Q: The target is a bacterial DUF4383 domain-containing protein: MLRRLGYFYGGAFITGGVLGFVPGVTVDDMFLGIFMVNPLHSAMHAASGVIFLLASTLGAGAARLWFQIFGAVYAALAAMGFWVGNGMILNCITNNWNDSWGHAGLALSMLVIGFATAKPAALARA

The starting antibody Fv, numbered sequentially along each chain, is: VH: EVQLVESGGGLVQPGGSLRLSCAASGFDVDDYYIHWVRQAPGKGLEWVARIHSQYGSIRYADSVKGRFTISADTSKNTAYLQMNSLRAEDTAVYYCSRQPVDEGYGMDVWGQGTLVTVSS VL: DIQMTQSPSSLSASVGDRVTITCRASQDILDLLAWYQQKPGKAPKLLIYSADTLQSGVPSRFSGSRSGTDFTLTISSLQPEDFATYYCQQDLLDEKTFGQGTKVEIK

How does it sit?

A: It sits on the target's loops. VH Y33 hydrogen-bonds to target D28 and D29. VH R50 forms salt bridges with both, VH R59 with D29, and VL K96 with D28, while the acidic VL D91 and D94 lie nearby. VH Y55 rests against target M36, N86, G87 and T94, and VL leucines cover target P23 and V27. All structures and binding outcomes here are computed, not measured.

Q: Is L to Y at VL position 92 harmful or helpful?

A: It is predicted to be very harmful. The leucine lies against target P23, while the tyrosine variant has no reliable pose. A larger, polar-tipped side chain may fit poorly there.

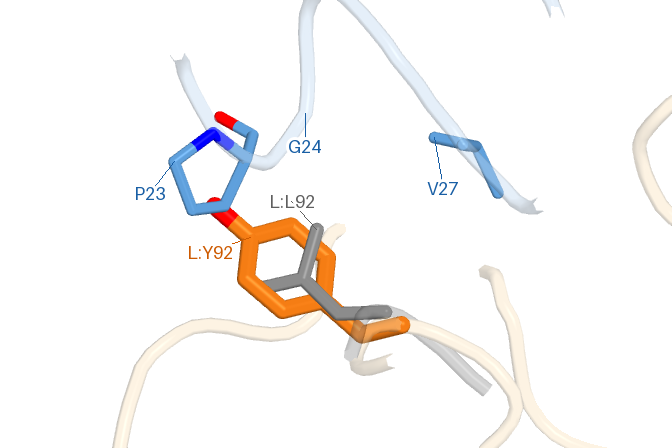
VL L92Y near target P23, G24 and V27, with the old side chain gray, the new one orange and the target blue. Dashes in these pictures mark polar contacts in a single prediction; a bond that most other predictions lack is treated as absent in the text.

Q: Would dropping G to Q at VH position 56 mean missing a better binder?

A: Yes, keep it; predicted binding improves. Glycine only grazes target M88, whereas glutamine packs against it and hydrogen-bonds to target N91, its length and amide apparently suiting both. VH R50 also settles against target D28. This becomes the current lead.

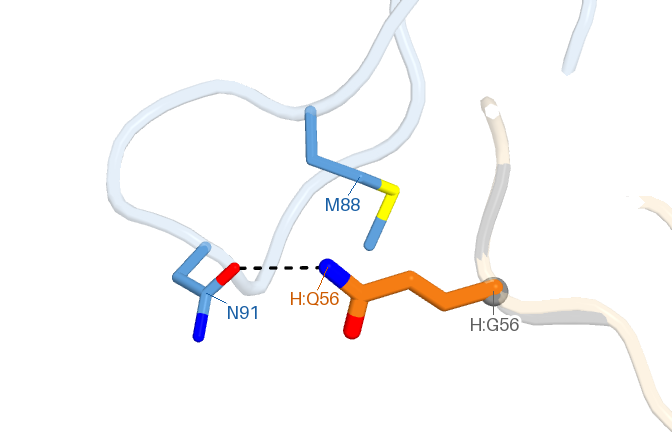
VH G56Q with target M88 and N91.

Q: Is binding impaired by Y to I at position 33, Y to N at 55 and R to E at 59, all in VH?

A: Yes, severely in the prediction, with no dependable pose. The mutations remove Y33's hydrogen bonds and Y55's ring, and put an acid where R59 pairs with target D29. Any could contribute.

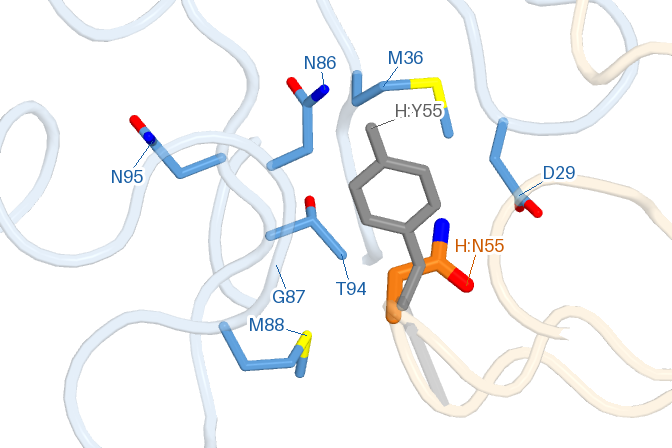
VH Y55N, laid onto the earlier pose, near target M36, N86, G87 and T94.

Q: My colleague thinks Y to R at VH 33, R to M at VH 50 and L to M at VL 92 together weaken binding. Do you agree?

A: Yes, modelled binding is weaker. VH R33 holds target D28 but loses the hydrogen bond to D29, and neutral VH M50 gives up both salt bridges. VL M92, like the leucine in the current lead, only brushes the target. VH Q54 gains a backbone hydrogen bond to target N86, while VH V101 leaves target M36. The losses at the aspartates are a plausible cause.

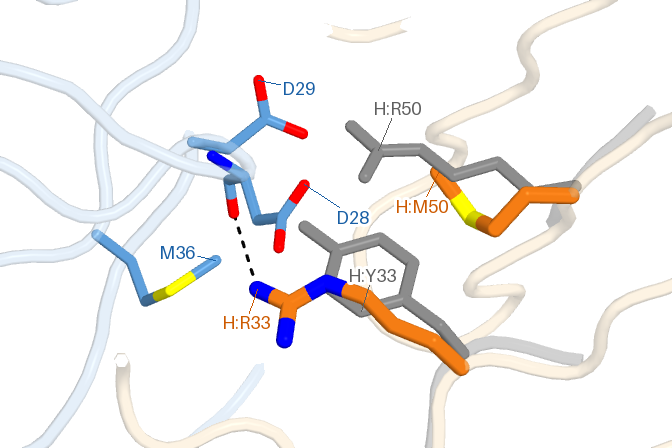
VH Y33R and R50M with target D28, D29 and M36.

Q: What is the expected outcome of Q to E at VH position 99?

A: Likely much impaired. The glutamine just reaches target D28, and with glutamate no convincing pose emerges. Their shapes are nearly identical, which suggests charge repulsion.

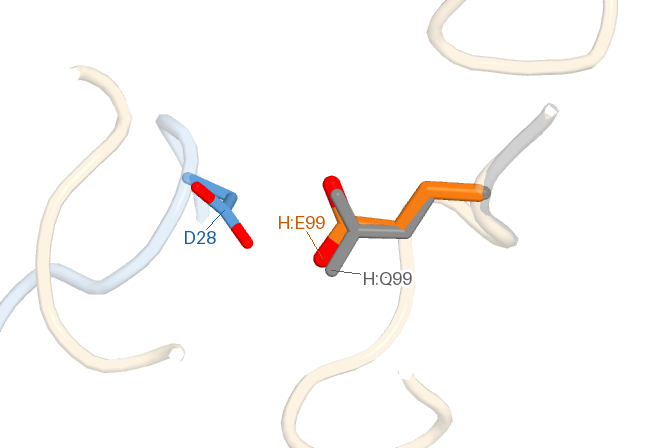
VH Q99E, laid onto the earlier pose, beside target D28.

Q: Does R to H at VH position 50 give tighter binding?

A: No, predicted binding is weaker. Arginine bridges target D28 and D29, whereas histidine makes no lasting contact, probably because it is shorter and mostly uncharged.

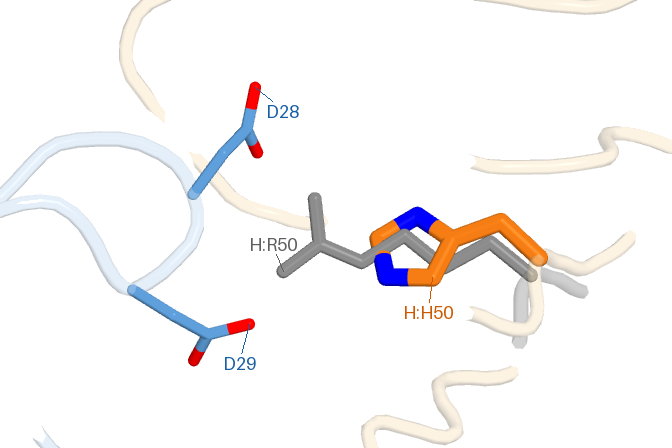
VH R50H with target D28 and D29.

Q: Are Y to D at VH 55, L to P at VL 30 and D to E at VL 94 harmful or helpful together?

A: Very harmful, by prediction, leaving no trustworthy pose. VH 55 trades its packing ring for a small acid, proline may reshape the VL loop near target G24, and VL 94 stays negative near the target aspartates. Their effects cannot be separated.

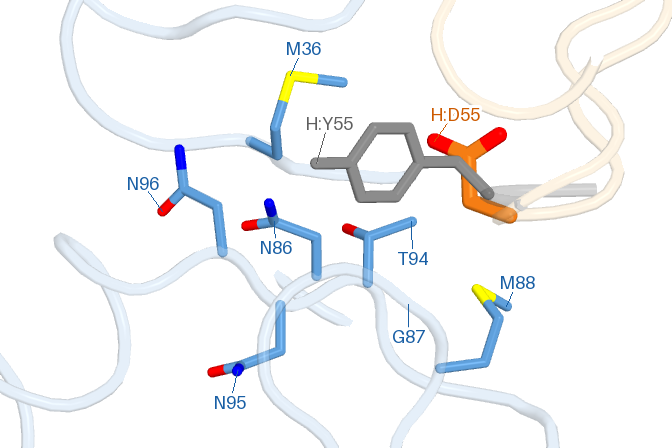
VH Y55D, laid onto the earlier pose, near target M36, N86, G87 and T94.

Q: Would I miss a better binder by dropping the variant with R to Y at VH 50, V to L at VH 101 and L to Y at VL 30?

A: No, drop it; computed binding falls sharply and the pose is uncertain. R50's charge is gone, and larger side chains replace those by target M36 and G24. The lost charge fits the histidine result, though crowding may contribute.

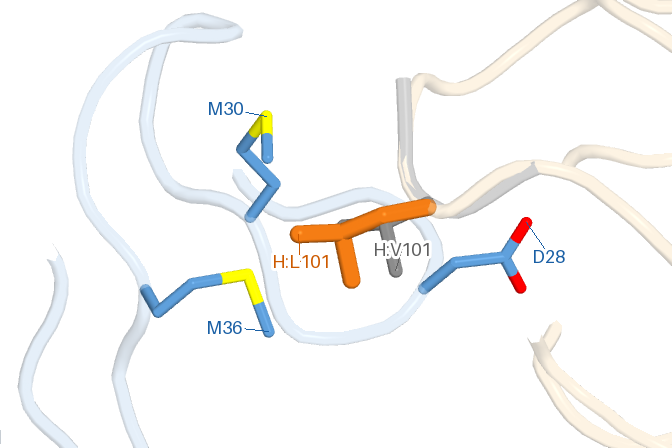
VH V101L, laid onto the earlier pose, near target D28, M30 and M36.

Q: Is binding impaired by Y to S at position 55, S to R at 57 and V to R at 101, all in VH?

A: Yes, heavily in the model, which finds no settled pose. Y55 and V101 both pack against target M36, and S57 hydrogen-bonds to target D29. Two long arginines evidently cannot make up for these, despite the acidic target loop.

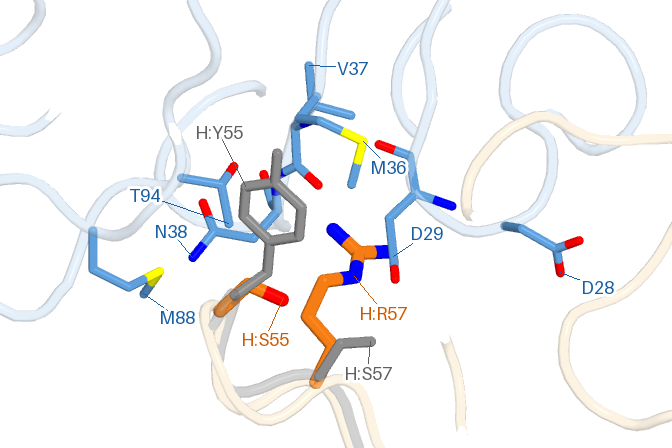
VH Y55S and S57R, laid onto the earlier pose, near target D28, D29, M36 and T94.

Q: Is my colleague right that R to L at VH position 59 binds more poorly?

A: Yes, far more poorly in the prediction, without a credible pose. Leucine cannot replace arginine's salt bridge to target D29, so that charge probably matters.

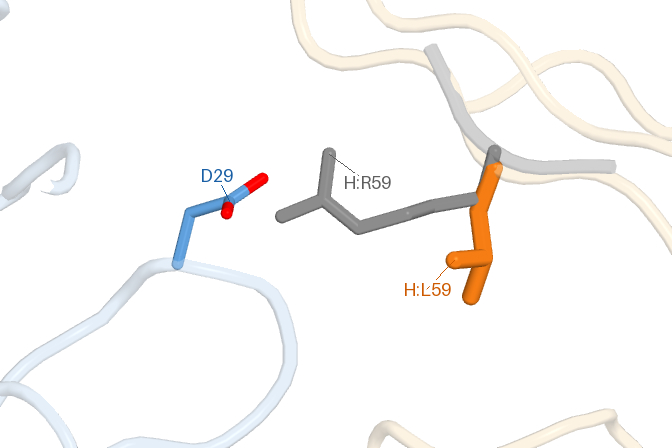
VH R59L, laid onto the earlier pose, beside target D29.

Q: What is expected from D to Y at VH 102, D to S at VL 94 and K to R at VL 96?

A: Likely improved. VL S94 removes a negative charge near target D28 and D29, and VL R96 preserves the salt bridge to D28. VH Q99 now hydrogen-bonds to D28, and VL D91 no longer sits close to it. VH 102 goes from grazing target M30 to no stable contact. Reduced repulsion is a reasonable explanation, though no mutation is isolated. All three carry forward into the current lead.

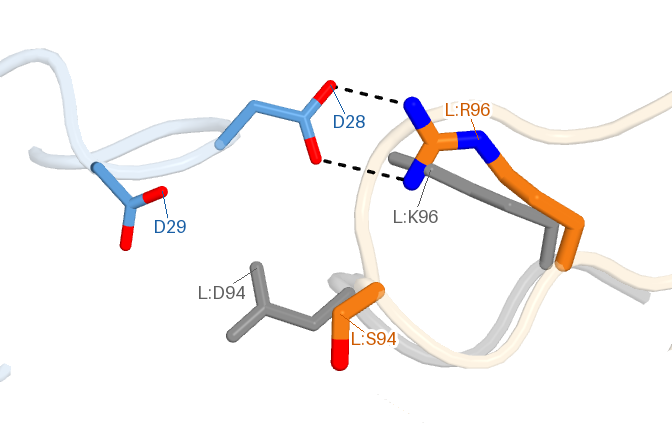
VL D94S and K96R with target D28 and D29.

Q: Does binding tighten with Q to G at VH 56, S to D at VL 94 and R to K at VL 96?

A: No, it is predicted to weaken. VH 56 loses its hold on target M88 and N91, VL D94 and D91 again approach target D28, and VH V101 leaves target M36. VL K96 still bridges to D28. Only VH Y102 remains of the accepted mutations, and it cannot sustain the gains alone.

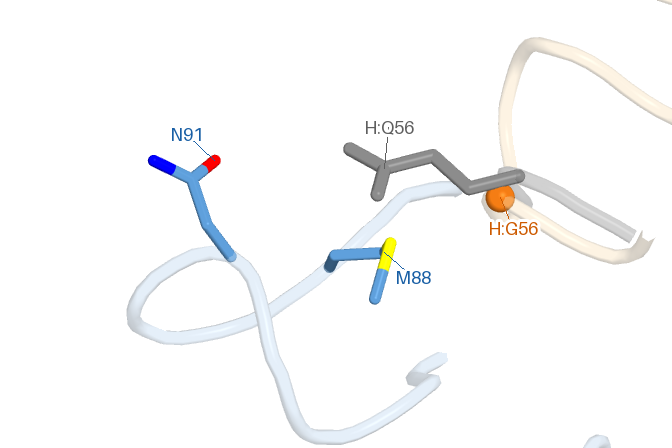
VH Q56G with target M88 and N91.

Q: Is Y to L at VH position 55 harmful or helpful?

A: Very harmful, as modelled. Leucine touches target M36 and D29 but loses N86, G87 and T94. VH R50's salt bridge to D29 and VH Q99's hydrogen bond to D28 also disappear. Tyrosine's broad ring seems to brace the wider interface.

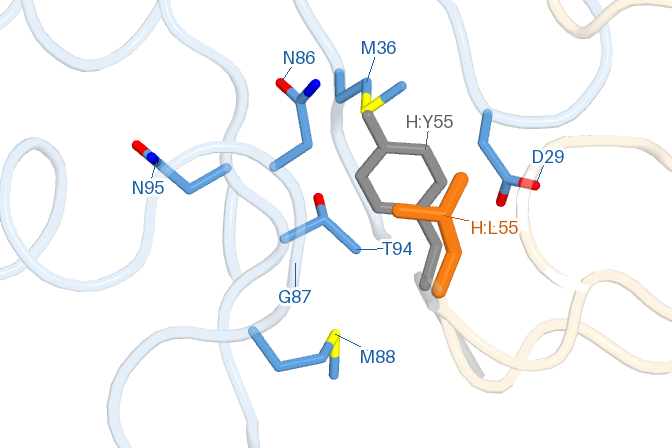
VH Y55L among target D29, M36, N86, G87 and T94.

Q: Would dropping L to F at VL position 92 cost me a better binder?

A: No, predicted binding is about the same, so the current lead stays. Phenylalanine covers target P23 and adds G24, but VL L30 loses G24. Since a ring fits, the earlier tyrosine's trouble may be its hydroxyl, though the background differs.

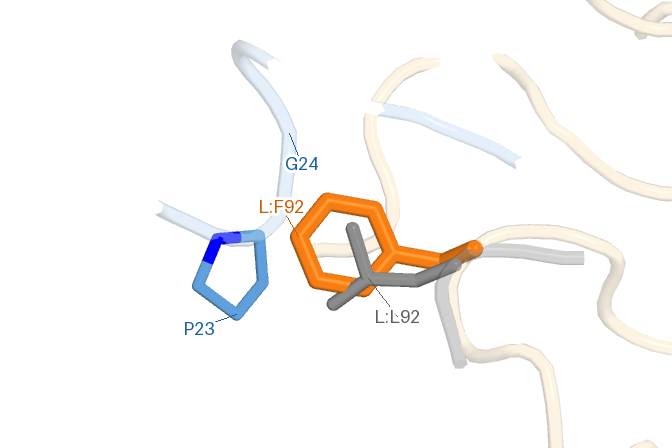
VL L92F with target P23 and G24.

Q: Which design is best overall?

A: The one carrying VH G56Q and D102Y with VL D94S and K96R. It has a confidently modelled interface and is predicted to bind better than the start: VH: EVQLVESGGGLVQPGGSLRLSCAASGFDVDDYYIHWVRQAPGKGLEWVARIHSQYQSIRYADSVKGRFTISADTSKNTAYLQMNSLRAEDTAVYYCSRQPVYEGYGMDVWGQGTLVTVSS VL: DIQMTQSPSSLSASVGDRVTITCRASQDILDLLAWYQQKPGKAPKLLIYSADTLQSGVPSRFSGSRSGTDFTLTISSLQPEDFATYYCQQDLLSERTFGQGTKVEIK

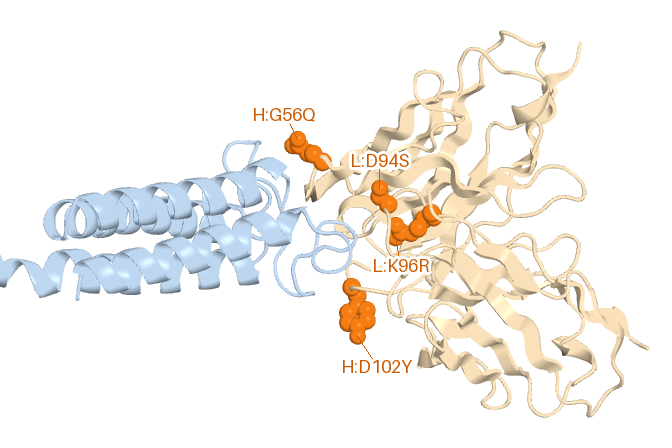
The final complex, with the target pale blue, the binder pale orange and changed side chains as orange spheres.

Q: What does this target want from a binder?

A: The predictions favor positive charges and hydrogen-bond donors around target D28 and D29: arginine at VH 50, a basic residue at VL 96, and VH Y33, S57 and Q99. They also favor arginine at VH 59, although its salt bridge is not evident in the final model. Across target M36 and the N86 to T94 stretch, they favor tyrosine at VH 55 and glutamine at VH 56. Beside target P23, leucine or phenylalanine suits VL 92. They disfavor tyrosine there, smaller side chains at VH 55, and acids facing the aspartates, at VH 99 and probably VL 94.